# Side-chain replacements at a nanobody–glutaredoxin interface

The starting design was a nanobody (VHH) modelled against a glutaredoxin from Flavobacteriia.

Target sequence: MKVVLYGKRGHAYSVAFKNYLKCTDVVFEYKDISIDEQASEHTKMLYGGALKVPTLFVNDKVYLTPTTDEFNSIIKELY

Starting nanobody sequence: EVQLLESGGGEVQPGGSLRLSCAASGFSLSGSFLSWYRQAPGKQREWVSEILEAGSIAYAESVKGRFTISRDNAKNTLYLQMSSLRAEDTAVYYCAKYEKVTPRVLELHWGQGTLVTVKP

Every structure and binding outcome described here was computed, not measured. Numbering is sequential along each chain, without an antibody scheme.

The binder's CDR3 lay along a target strand, where Arg104, Leu106 and Leu108 paired backbone to backbone with target Leu64, Val62 and Asp60, respectively. The binder also covered a target helix: Phe33 and Tyr98 met target Leu46, while Glu50, Leu52 and Ala58 gathered around target Met45.

## The CDR3 strand and its surroundings

Changing glutamate 107 to proline gave a predicted decline from the running best, then the starting design. Glu107 had rested against target Asp60 and Lys61, whereas the mutant could not be placed reliably. Proline restricts the backbone and may have distorted the strand pairing on either side.

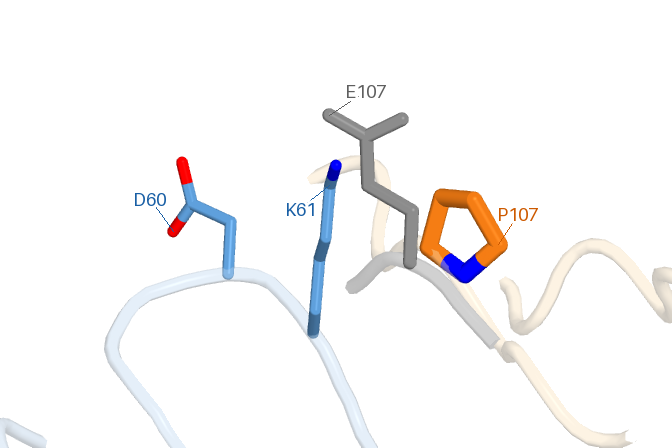
Glutamate 107 to proline beside target Asp60 and Lys61, with the old side chain gray, the new one orange and target residues blue. In every panel, a dashed line is a polar contact in that particular model; the text goes by what most predictions agree on, which may be fewer bonds.

The mutant combining leucine 52 to valine, leucine 106 to threonine and leucine 108 to tyrosine lost predicted affinity. The leucines had covered nonpolar surface on target Met45, Val62 and Leu64. Poorer packing was plausible, but no dependable pose emerged and no single replacement could be blamed.

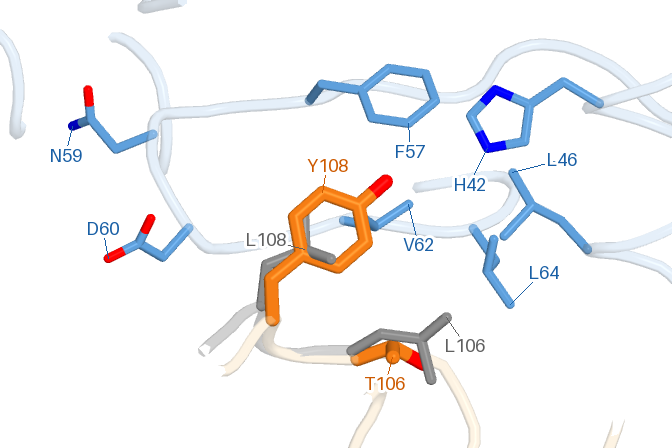
Leucine 108 to tyrosine and leucine 106 to threonine near target Asp60, Val62 and Leu64.

Glutamate 50 to isoleucine, glutamate 107 to arginine and leucine 108 to phenylalanine were examined together, and modelled binding was essentially unaffected. Ile50 still met target Met45, Arg107 formed a salt bridge with target Asp60, and Phe108 preserved the backbone pairing. Elsewhere, binder Phe33 left target Leu46, so gains and losses may have balanced.

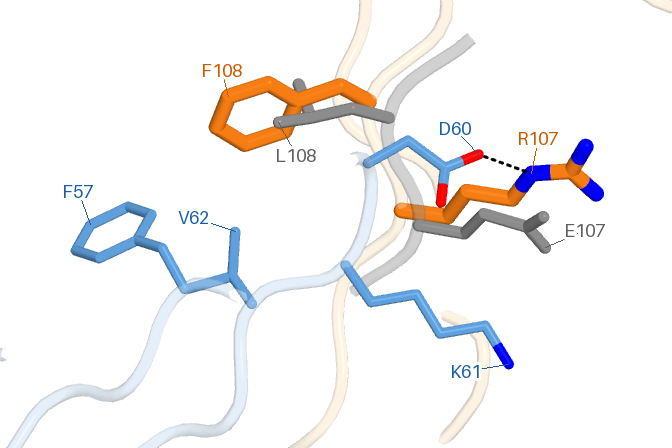
Leucine 108 to phenylalanine and glutamate 107 to arginine near target Asp60, Lys61 and Val62.

Once arginine 104 to lysine was introduced, the predicted interaction persisted at about the same strength. Arg104 had bonded to the backbone of target Leu64 and Thr65 and formed a salt bridge with target Glu70. Lysine kept the charge, but its contacts could not be read from the uncertain pose.

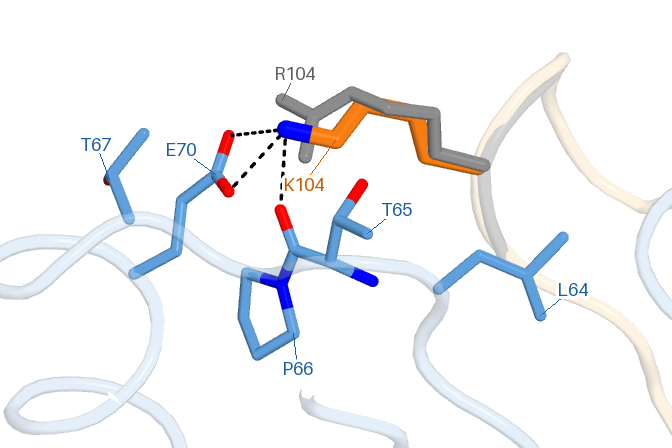
Arginine 104 to lysine near target Leu64, Thr65 and Glu70.

For leucine 108 to histidine, computed affinity fell below the running best. Leu108 had lain against target Asp60 and Val62. The mutant's position was unresolved, but a polar imidazole may have been a poor partner for the valine.

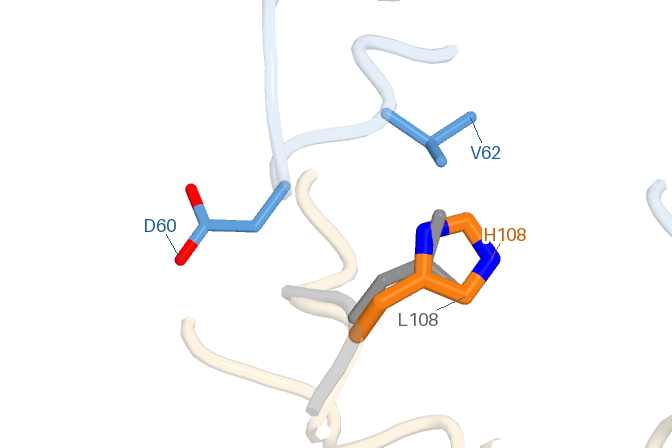
Leucine 108 to histidine beside target Asp60 and Val62.

The mutant carrying phenylalanine 33 to tyrosine, glutamate 50 to lysine and tyrosine 98 to glutamine showed no appreciable change in predicted affinity. Tyr33 shifted from target Leu46 to Met45, which Lys50 also contacted. Gln98 lacked the hydrogen bond to target His42, while binder Gln44 gained one to target Lys31, suggesting an interface able to rearrange.

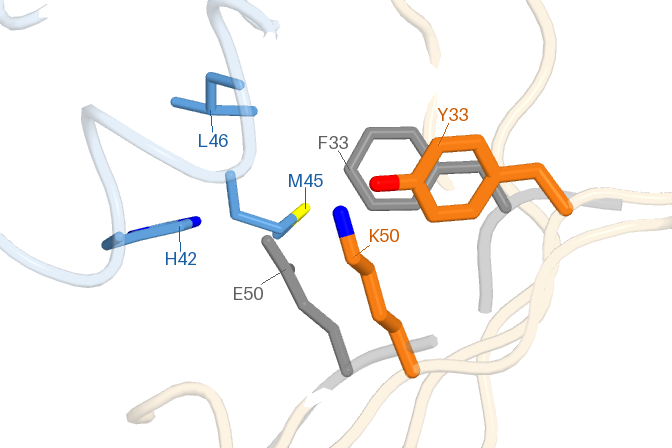
Glutamate 50 to lysine and phenylalanine 33 to tyrosine near target His42, Met45 and Leu46.

Leucine 106 to aspartate was examined next and diminished modelled binding. Leu106 had nestled against target Val62 and Leu64. No trustworthy pose was obtained, but burying a carboxylate against these hydrocarbon side chains would probably be costly.

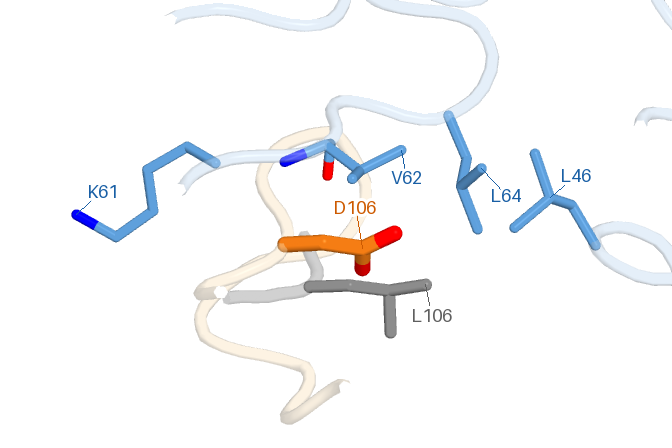
Leucine 106 to aspartate, laid onto the earlier design's pose, near target Val62 and Leu64.

Once arginine 104 to asparagine, leucine 106 to methionine and leucine 108 to asparagine were introduced, the predicted interaction weakened. All three positions had paired with the target backbone, and their new contacts were uncertain. Loss of the charge facing target Glu70, or of nonpolar contact with target Val62, could have contributed.

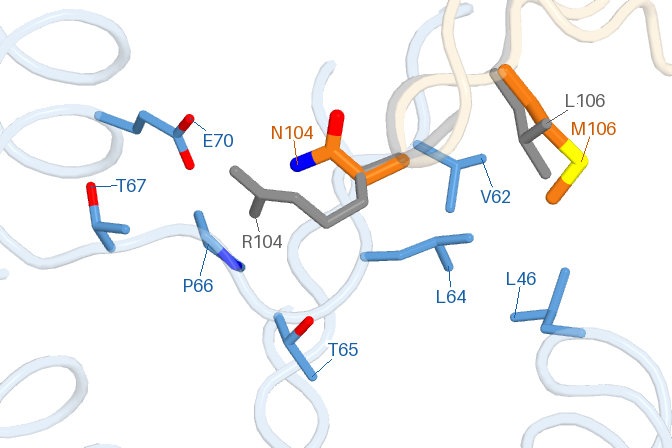
Arginine 104 to asparagine and leucine 106 to methionine near target Val62, Leu64 and Glu70.

## The helix-facing surface and adjoining CDR3 positions

Phenylalanine 33 to leucine, leucine 52 to glutamate and leucine 106 to alanine together brought a decline in computed affinity. The original residues had contacted target Leu46, Met45 and the Val62–Leu64 patch, respectively. Each replacement reduced nonpolar surface, a possible cause that the poorly defined complex could not confirm.

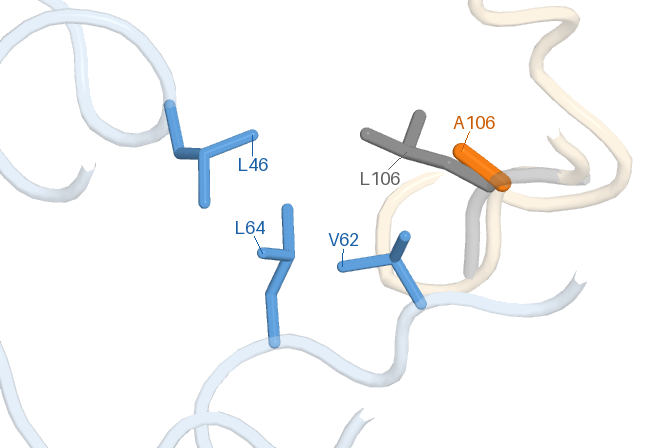
Leucine 106 to alanine near target Leu46, Val62 and Leu64.

The mutant with serine 56 to tryptophan, alanine 58 to phenylalanine and glutamate 107 to tryptophan showed a predicted loss in affinity. Ser56 had grazed target Met45, Ala58 had pressed against it, and Glu107 had met target Asp60 and Lys61. The large rings may have crowded the interface, although their placement remained unclear.

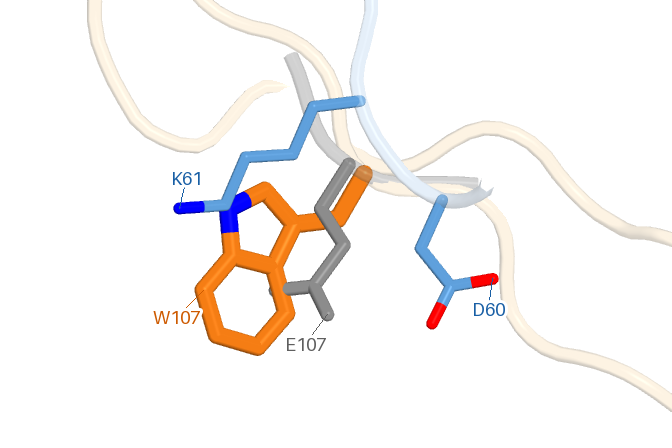
Glutamate 107 to tryptophan beside target Asp60 and Lys61.

Phenylalanine 33 to tryptophan, examined alone, greatly enhanced modelled binding, and this mutant became the running best. Both rings lay against target Leu46. The larger indole may have covered the leucine more fully, but the unchanged contacts did not explain the size of the gain.

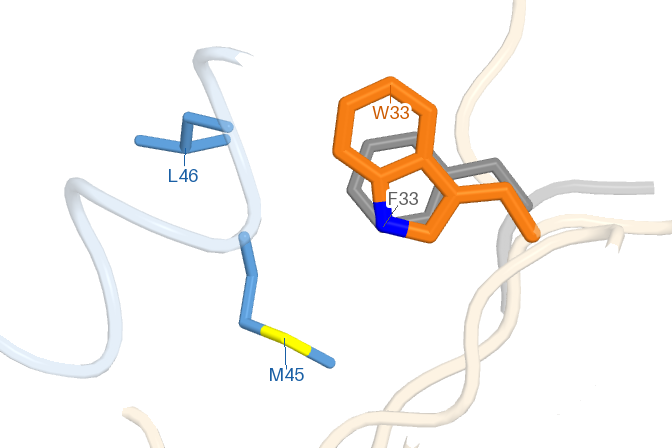
Phenylalanine 33 to tryptophan beside target Met45 and Leu46.

Once isoleucine 57 to tryptophan was added to the Trp33 design, the predicted interaction remained much the same, and the replacement was not kept. Either side chain only brushed target Met45, so the extra bulk apparently found little to engage.

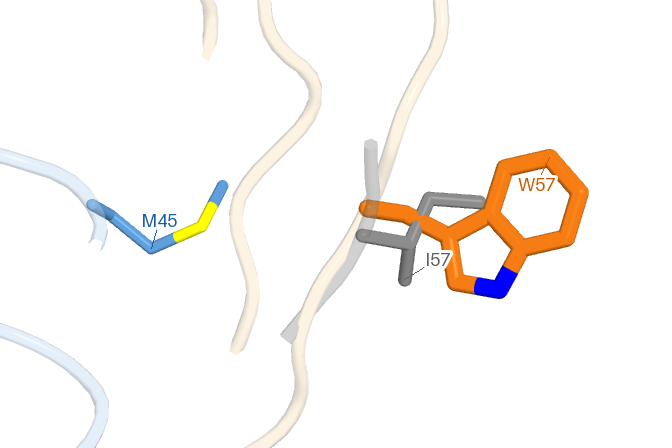
Isoleucine 57 to tryptophan near target Met45.

For glutamate 50 to glycine, arginine 104 to methionine and glutamate 107 to aspartate, the prediction was a decline from the running best. Gly50 gave up contact with target Met45 and a hydrogen bond to target His42. Met104 kept the backbone pairing but lost the salt bridge to target Glu70. A new bridge from Asp107 to target Lys61 apparently did not compensate.

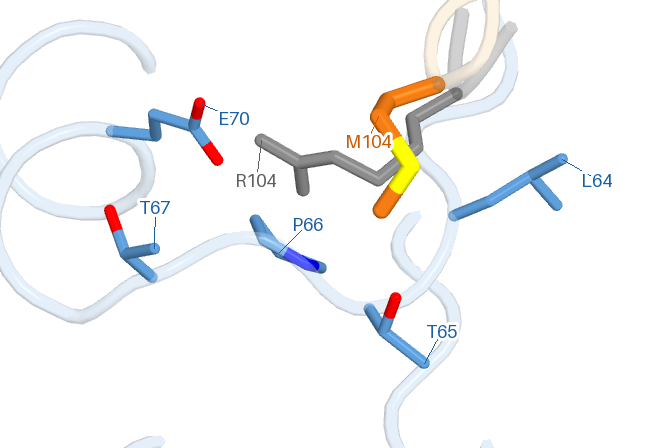
Arginine 104 to methionine near target Leu64, Thr65 and Glu70.

The alanine 58 to glycine mutant gained predicted affinity and became the running best. Ala58 had sat against target Met45, which Gly58 scarcely reached. Reduced contact did not itself explain the gain, though removing the methyl group may have let neighbouring residues settle against the helix.

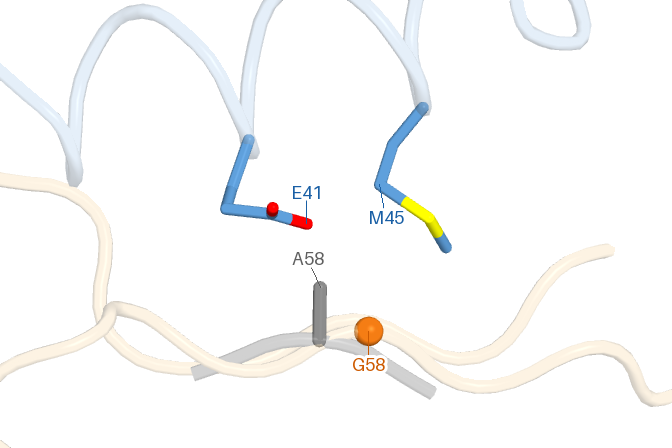
Alanine 58 to glycine near target Glu41 and Met45.

Serine 56 to arginine, tyrosine 59 to phenylalanine and tyrosine 98 to phenylalanine were examined together and sharply diminished modelled binding. Arg56 skimmed target Met45, as serine had, and also Gly48 and Gly49, while position 59 stayed marginal to target Glu41. Phe98 retained contact with target Leu46 but lost the hydrogen bond to target His42. The earlier Gln98 mutant had tolerated that loss, so the cause remained unclear.

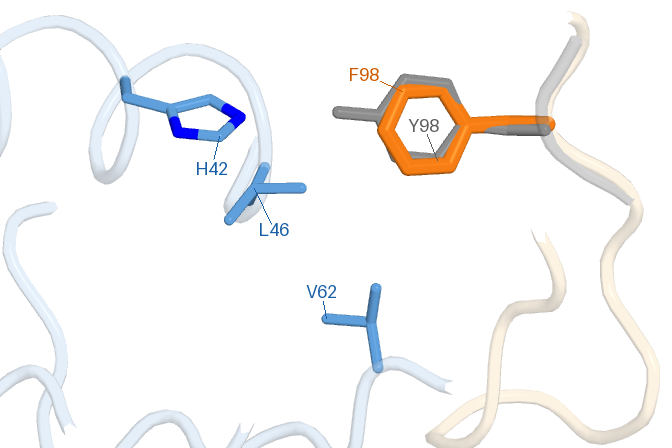
Tyrosine 98 to phenylalanine near target His42, Leu46 and Val62.

Once tyrosine 98 to threonine, lysine 100 to arginine and valine 101 to leucine were introduced, the predicted interaction strengthened, and all three were carried forward. Thr98 relinquished target His42 and Leu46. At positions previously without stable contacts, Arg100 lightly touched target Leu64 and Leu101 leaned on target Lys61, which also gained a salt bridge from binder Glu107. These additions may have outweighed the losses, but no replacement was tested separately.

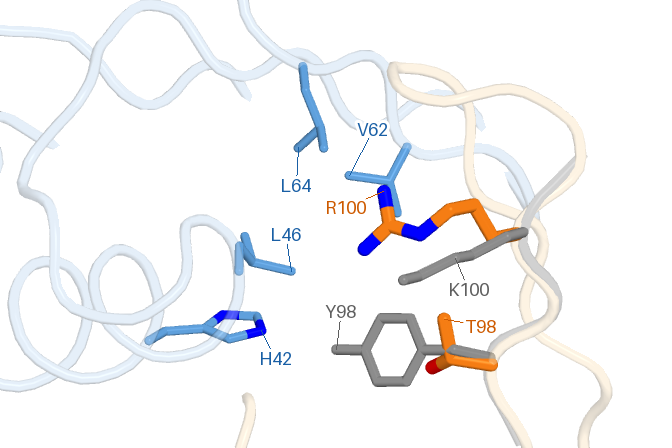
Tyrosine 98 to threonine and lysine 100 to arginine near target His42, Leu46 and Leu64.

Tryptophan 33 to phenylalanine, glycine 58 to alanine and proline 103 to arginine produced a steep predicted decline from the running best. Phe33 no longer held target Leu46, Ala58 again met target Met45, and Arg103, like proline, hardly reached target Leu64. Reversing two individually favorable replacements probably mattered, although Arg103 could have contributed.

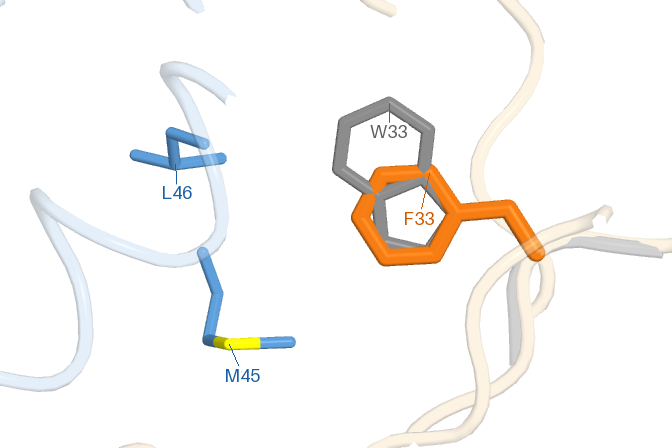
Tryptophan 33 to phenylalanine beside target Met45 and Leu46.

## The whole interface

The best design overall carried Trp33, Gly58, Thr98, Arg100 and Leu101. It was predicted to bind far better than the starting design, and its interface was modelled with confidence.

Final nanobody sequence: EVQLLESGGGEVQPGGSLRLSCAASGFSLSGSWLSWYRQAPGKQREWVSEILEAGSIGYAESVKGRFTISRDNAKNTLYLQMSSLRAEDTAVYYCAKTERLTPRVLELHWGQGTLVTVKP

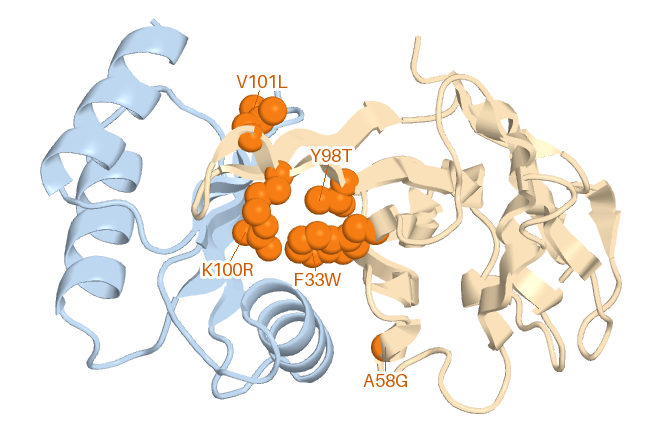
The final complex, with the target pale blue, the binder pale orange and side chains differing from the start as orange spheres.

Along the target strand, the predictions favored backbone pairing through binder positions 104, 106 and 108. Leucine at 106 suited target Val62 and Leu64, and position 108 appeared to prefer a nonpolar side chain, with phenylalanine tolerated in combination. Position 104 accepted arginine or lysine, consistent with a positive charge facing target Glu70. Binder Leu101 and Glu107 engaged target Lys61 in the best design.

On the target helix, the predictions most clearly favored tryptophan at binder position 33, against target Leu46, and glycine at 58, beside target Met45. Binder Trp47, Glu50 and Leu52 covered that methionine, although position 50 also tolerated isoleucine or lysine in combinations, and Tyr98 was dispensable. The replacements to avoid were proline at 107, aspartate at 106 and histidine at 108. Combined mutants also argued, less specifically, against stripping nonpolar surface from several contacts or adding several bulky rings at once.